Substitutions in a minibinder designed against archaeal dihydrofolate reductase

The binder covered a surface of archaeal dihydrofolate reductase formed by two helices and their neighbouring loops, where leucine, proline and phenylalanine side chains lay among charged, mostly basic residues. The 66-residue minibinder met this surface with its first two helices and adjoining loops. All structures were modelled, and the effects on binding were estimated from them without experimental testing.

Target sequence: MRIVALVACDLNGAIGKQGDLPWRLPSDLARFKQRTMGAPIIMGRKTYESIGRPLPGRLNIVISRTSNFEGVIMARSPAAAITACGAVDEAFIIGGGEIYRLFDLDILELTVVQTTIEGADTFFEIPAQMEISSIAESQQGENDEHPWVLKILERTQ

Starting binder sequence: QAVSPEQLAEILRWLRRIYRRLLRRSGGRMTARESKIDLEARADVAFDVDPSAVDFDGLVAELRAE

Predicted starting complex, target first:
Amino acid sequence: MRIVALVACDLNGAIGKQGDLPWRLPSDLARFKQRTMGAPIIMGRKTYESIGRPLPGRLNIVISRTSNFEGVIMARSPAAAITACGAVDEAFIIGGGEIYRLFDLDILELTVVQTTIEGADTFFEIPAQMEISSIAESQQGENDEHPWVLKILERTQ
Amino acid sequence: QAVSPEQLAEILRWLRRIYRRLLRRSGGRMTARESKIDLEARADVAFDVDPSAVDFDGLVAELRAE
């Protein structure tokens, strides 16, 4: 099973404030849906509370030591979250910032938003063993606030 | 699959919650068009429904009048 992180950050690695994004990128959100459909998604409590409901067509796994939510799989540890994925090809880590660090990532799909956010409080650092395998052309959907570039990073092994 | 009245009520309740959160973060500076587009994209991710089942223009107009 490949563990894939989906991350959107600004030019400085900023990923937002407390489970919500500091930009509006409808086309990247559409990409997220298409990329995750039919697969397990793993998230922290704050990210789940920000979404506010289970995402349909995906196995929703929420990591929390103490919280209980209906309609999702509660995992008390990263290992329990991996076990709950079952026999699948890919599982997605969708945030927040503390959650990405809990897993050994196989793939990182990084949306680099072509802006710099003032007053960002949460940042993402690319793990040292991951290297860029591809960089897509800059794109901006009709209603996106900013241009963005998709970078794919893979574990160096 | 058709959207039941109960499902539609859930969708609208969720959209109102999302809108109010976005409005607080924007300091009240979102246009009706920006709000509609963002709500459509978020609803598309969060519900498996035809977007035509939801009157996004009507919802945004109601919320902005509050």

Each mutant was compared with the baseline, meaning the best design up to that point. Target residues are identified as such, and all others belong to the binder.

Asp48, a loop residue resting against target Pro56, was changed to Leu. The mutant's predicted affinity decreased sharply. It could not be placed reliably on the target, so no contacts were available to explain the loss.

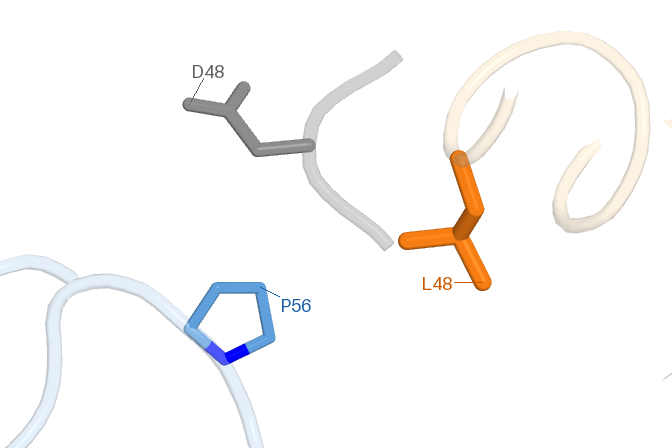
Asp48 to Leu, overlaid on the baseline pose near target Pro56, with the old side chain gray, the new one orange and target residues blue. Only one of the repeated predictions is pictured each time, with dashes for its possible hydrogen bonds; a bond that most other predictions lack is treated as absent in the text.

Arg42 to Tyr was tried in helix 2, where the arginine lay against target Leu29. Modelled binding rose, and the mutant became the baseline. Tyr42 kept that contact, while Leu22 and Asp38 gained interactions with target Arg24, and binder Arg24 paired with target Asp20. An aromatic ring probably suited the nonpolar leucine better than a charged side chain did.

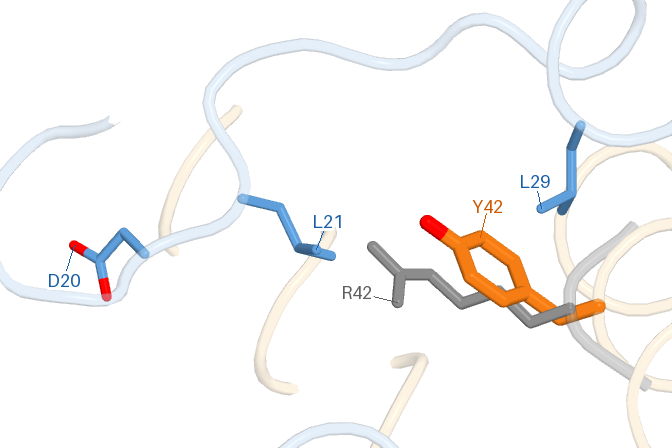
Arg42 to Tyr, with target Asp20, Leu21 and Leu29.

Asp48, still beside target Pro56, was next replaced with Trp. The prediction amounted to a large loss for binding. Again no dependable pose emerged, although the two results together suggested that this loop position tolerated hydrophobic side chains poorly.

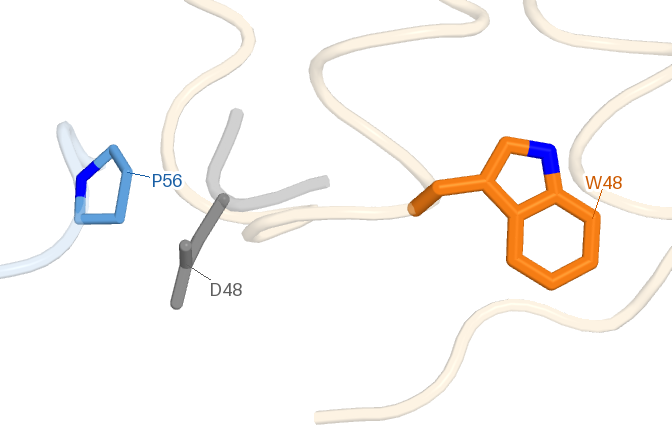
Asp48 to Trp, overlaid on the baseline pose near target Pro56.

Trp14 to Phe in helix 1 was combined with Arg33 to Glu in helix 2. Trp14 had hydrogen-bonded to the backbone of target Ile51 and leaned on target Arg53, while Arg33 had formed a salt bridge with target Glu142. The pair was predicted to render the binder far less potent. Phe14, lacking the indole NH, only grazed its partners, and Glu33 held no lasting contact. Either loss may have outweighed a new salt bridge from Asp48 to target Lys33.

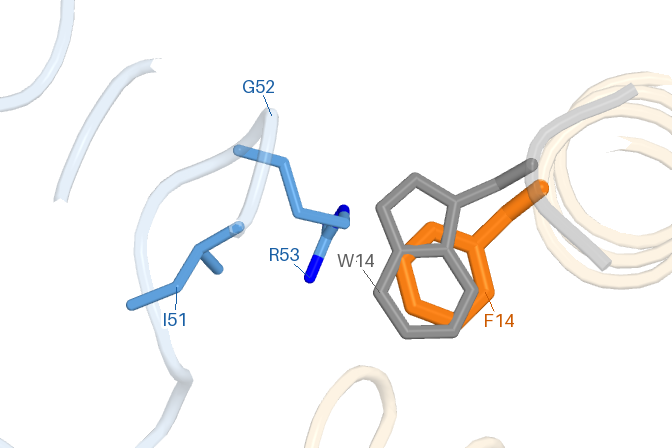
Trp14 to Phe, with target Ile51, Gly52 and Arg53.

Asp38 to Ser and Ala46 to Phe were made together in helix 2. Asp38 had formed a salt bridge with target Arg24 and a hydrogen bond with target Asn143, and the Ala46 backbone had bonded to target Arg53. Computed affinity decreased. Ser38 retained only packing against target Arg24. Phe46 kept its backbone bond and reached target Ile51 and Leu55, but Val45 lost contact with that leucine, suggesting that the ring displaced a neighbour.

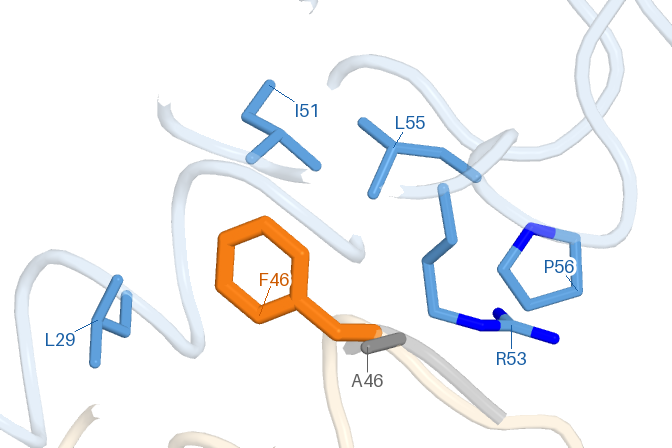
Ala46 to Phe, with target Leu29, Ile51, Arg53, Leu55 and Pro56.

Met30 to Val was tried in the loop between the helices, where methionine touched target Arg24. Binding held about steady in the model, and the baseline was kept. Val30 scarcely reached that arginine, Leu22 withdrew from it, and Arg25 lost contacts with target Pro22 and Trp23. New packing of Glu34 against target Arg24 may have compensated.

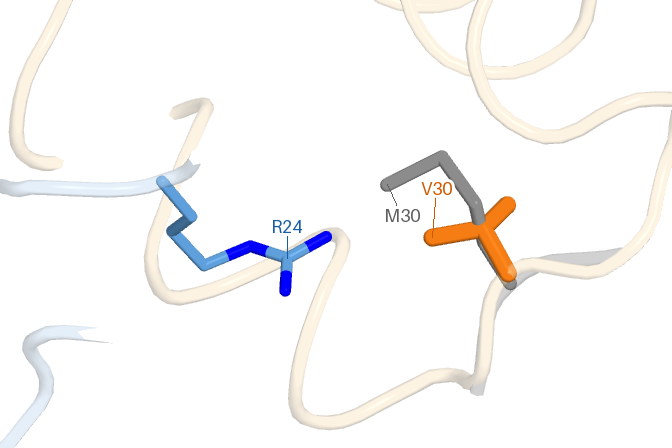
Met30 to Val near target Arg24, with the baseline binder overlaid on the mutant's pose.

Glu34 to Asp was paired with Tyr42 to Phe. Glu34, in helix 2, had made a salt bridge with target Arg24 and contacted target Asn143, while Tyr42 had rested on target Leu29. The modelling indicated a loss for binding. Phe42 preserved its contact, whereas Asp34 almost disengaged from both partners. Shorter reach was a plausible cause, though removal of the tyrosine hydroxyl could also have mattered.

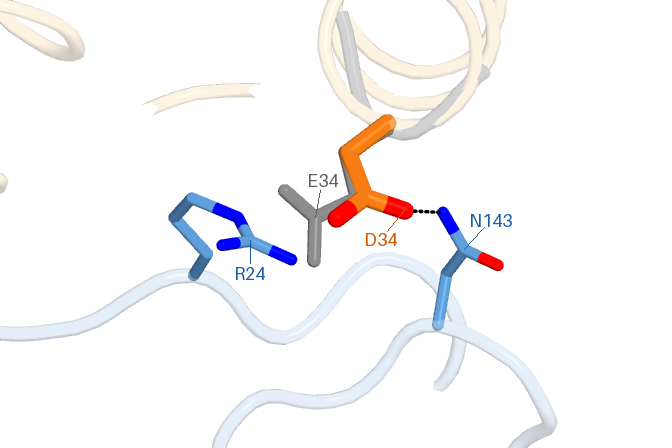
Glu34 to Asp, with target Arg24 and Asn143.

Ser35 to Ala accompanied Asp38 to Ser in another helix 2 mutant. Ser35 had no persistent target partner, and Asp38 had engaged target Arg24 and Asn143. These substitutions were predicted to make the binder more potent, and both entered the baseline. Ala35 made no stable contact and Ser38 only brushed target Arg24 and Pro26, but Ala41 now met target Leu29. Alanine's preference for helices may have helped, although neither substitution was tested alone. The Asp38 salt bridge appeared dispensable.

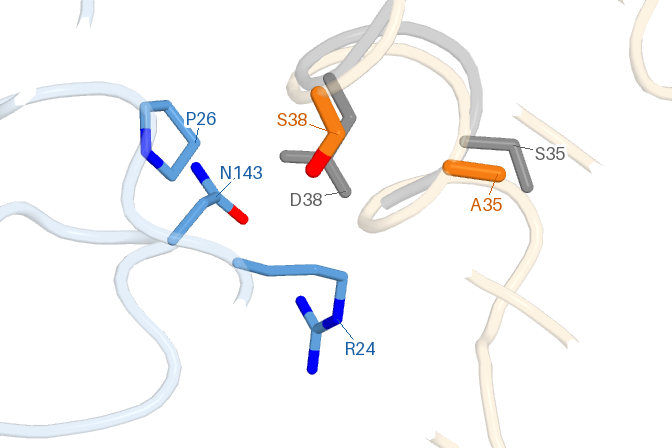
Asp38 to Ser and Ser35 to Ala, with target Arg24, Pro26 and Asn143.

Arg25, late in helix 1, was changed to Gly. It had lain across target Leu21, Pro22 and Trp23, hydrogen-bonded to that loop's backbone and paired with target Glu145. Predicted affinity increased greatly, and the substitution was carried forward. Gly25 itself made little contact, but Ile18 now touched target Leu21, and Arg21 formed a backbone-to-backbone hydrogen bond with the same residue. Ser38 regained target Arg24, while Leu22, Arg33 and Ala41 gave up contacts. Removing the long side chain probably let helix 1 settle closer to the target loop.

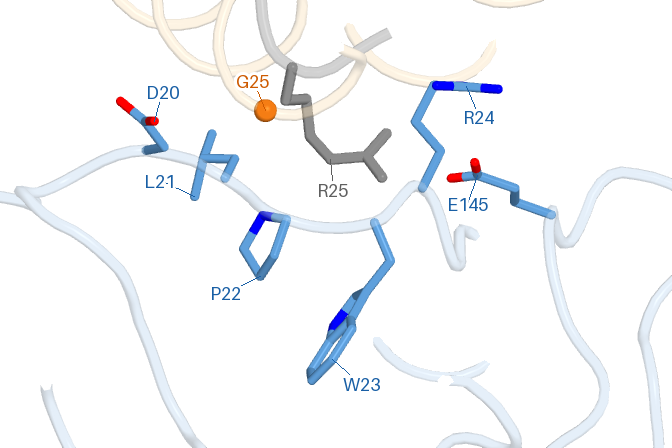
Arg25 to Gly, with target Asp20 through Arg24 and Glu145.

Met30, which still lay against target Arg24, was tried as Trp. Modelled binding dropped. Trp30 kept the contact and Ser26 gained a hydrogen bond to that arginine, but Glu34 and Ser38 no longer packed against it. The bulky ring may have disturbed the arginine's fit along helix 2.

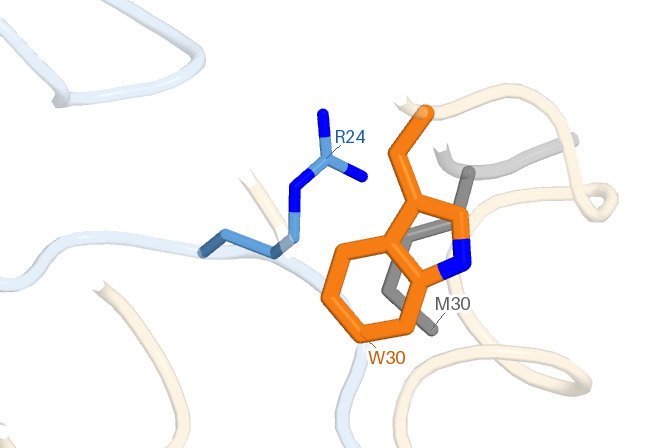
Met30 to Trp, with target Arg24.

Arg21 to Ile altered a helix 1 residue that had hydrogen-bonded to target Gly19, Leu21 and Ser50. The computed result was a loss for binding. Ile21 touched target Asp20 and Leu21 without making those bonds, and Ile18, Glu34 and Ser38 lost packing contacts. The target's backbone oxygens and serine hydroxyl apparently favored a long hydrogen-bond donor here.

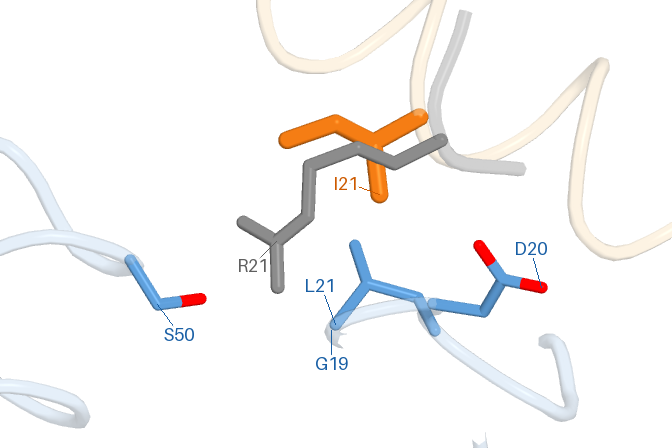
Arg21 to Ile, with target Gly19, Asp20, Leu21 and Ser50.

Ser26, at the end of helix 1 and in marginal contact with target Arg24, was changed to Gln. This was predicted to leave the binder about equally potent, and it was not retained. Gln26 hydrogen-bonded to target Arg24 and Glu145, while Ser38 lost its contact with that arginine. The new bonds may only have repaid the cost of ordering and desolvating a flexible side chain.

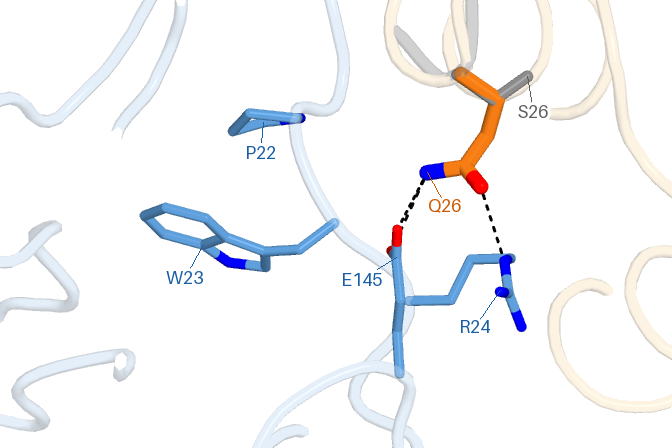
Ser26 to Gln, with target Pro22, Trp23, Arg24 and Glu145.

Glu10 to Phe replaced a helix 1 residue that had formed a salt bridge with target Arg53. The mutant's expected affinity decreased. Phe10 lay against the arginine, and Trp14 ceased to do so. The ring seemed a poor exchange for both a charge pair and the existing tryptophan contact.

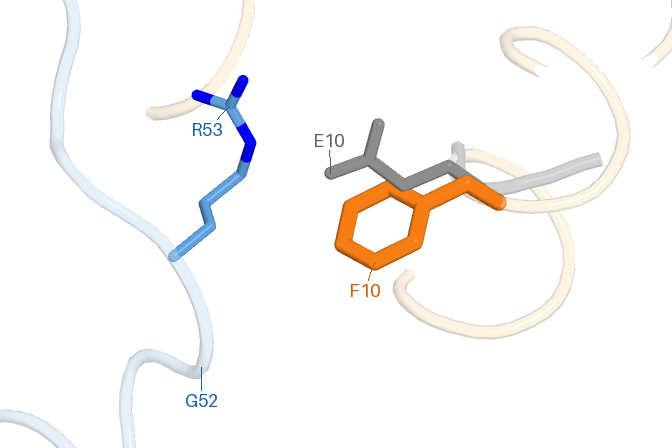
Glu10 to Phe, with target Gly52 and Arg53.

Leu22 to Arg was tried in helix 1, where the leucine touched target Leu21. Binding fell steeply in the model. Arg22 formed a salt bridge with target Asp20 and a hydrogen bond with target Ser50, and Leu23 and Ser26 reached target Arg24. However, Ile18 left target Leu21, and Arg21 lost its bonds to the backbone of target Gly19 and Leu21. The added polar contacts probably came at the expense of the helix's close seating.

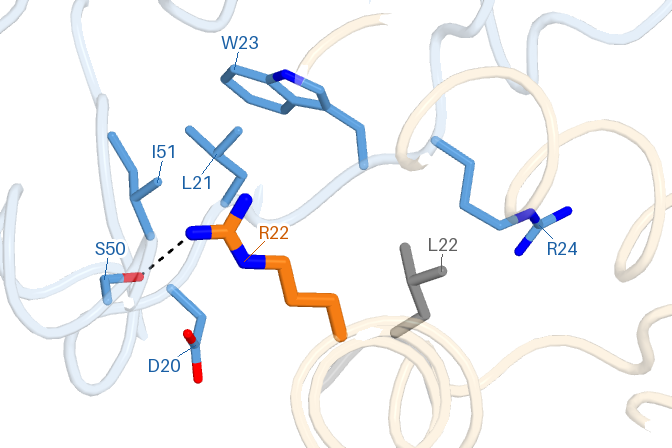
Leu22 to Arg, with target Asp20, Leu21, Trp23, Arg24, Ser50 and Ile51.

Asp44 in helix 2, which had held target Lys33 through packing, a salt bridge and a backbone hydrogen bond, was changed to Ser. The prediction was essentially neutral for binding, and the baseline stood. Ser44 kept the backbone bond and added a side-chain hydrogen bond to the lysine, while Ala41 regained target Leu29. A neutral polar partner seemed sufficient here.

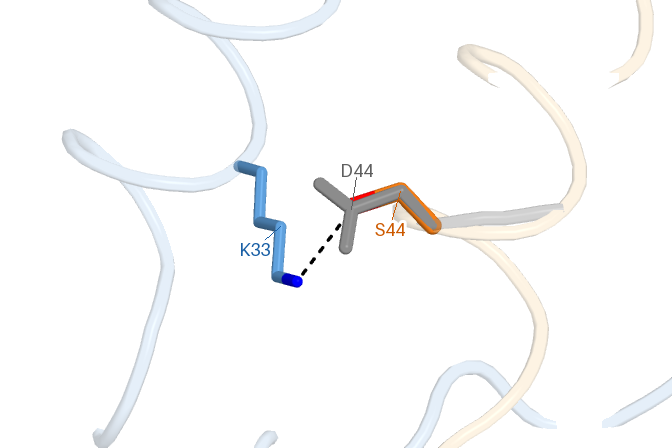
Asp44 to Ser, with target Lys33.

Glu34 to Asp was combined with Ala41 to Leu in helix 2. Glu34 had paired with target Arg24, and Ala41 had sat against target Pro26. The combination was expected to render the binder less potent. Asp34 kept the salt bridge this time, while Leu41 contacted target Leu29 and Ala30 instead of the proline. Arg33 and Val45 gained contacts, and Ser38 lost its own. Leucine may have been too large, but Asp34 had also appeared in an earlier unfavorable pair, so the cause remained unresolved.

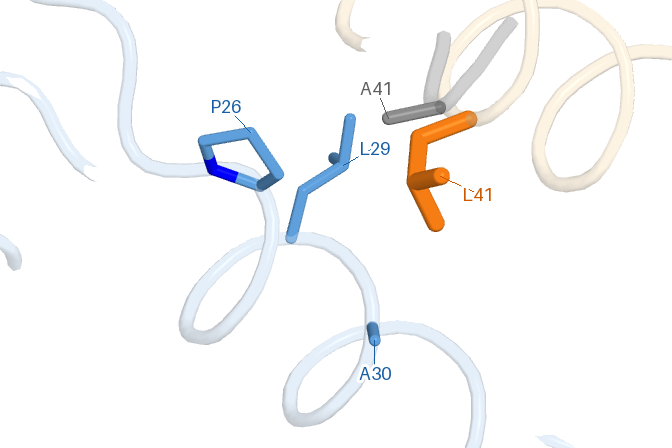
Ala41 to Leu, with target Pro26, Leu29 and Ala30.

Glu10 to Trp and Asp48 to Tyr changed the residues that had paired with target Arg53 and rested on target Pro56, respectively. Predicted affinity decreased markedly. Trp10 packed against the arginine at the expense of the salt bridge and the Trp14 contact, as Phe10 had. Tyr48 kept the proline contact and bonded to the backbone of target Gly57. Aromatic residues had already fared poorly at each position, so both substitutions may have contributed.

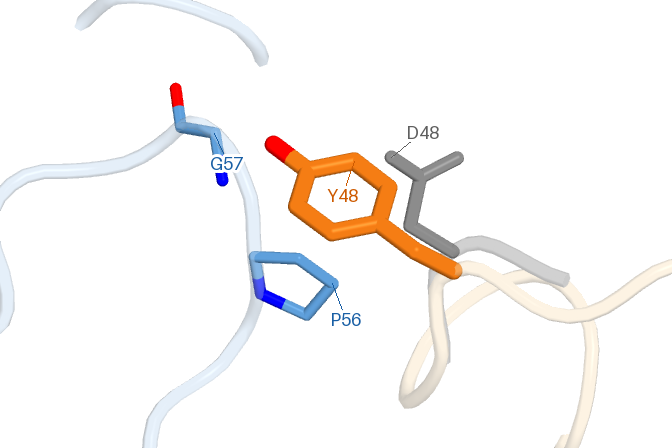
Asp48 to Tyr, with target Pro56 and Gly57.

The best design carried Arg25 to Gly, Ser35 to Ala, Asp38 to Ser and Arg42 to Tyr. It was predicted to bind far better than the starting binder, and its interface was modelled with confidence.

Final binder sequence: QAVSPEQLAEILRWLRRIYRRLLRGSGGRMTAREAKISLEAYADVAFDVDPSAVDFDGLVAELRAE

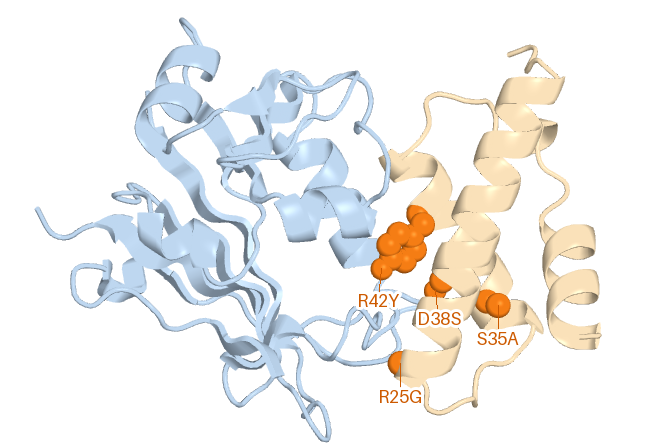
The final complex, with the target pale blue, the binder pale orange and side chains that differ from the start shown as orange spheres.

Overall, the predictions favored a first helix seated closely against target Leu21, with glycine at position 25, nonpolar Ile18 and Leu22, and Arg21 donating hydrogen bonds to target Gly19 and Ser50. Acidic Glu10 and aromatic Trp14 held target Arg53. On helix 2, the preferred design placed Tyr42 against target Leu21 and Leu29, Val45 against target Leu29, Phe32 and Leu55, and Glu34 beside target Arg24. It had small residues at 35, 38, 41 and 46, although these were varied only in pairs. Gln26, Val30 and Ser44 were tolerated without benefit. The predictions disfavored large hydrophobic residues in place of Asp48, aromatic rings at 10, tryptophan at 30, isoleucine at 21 and arginine at 22, where new contacts displaced the close fit to the target loop.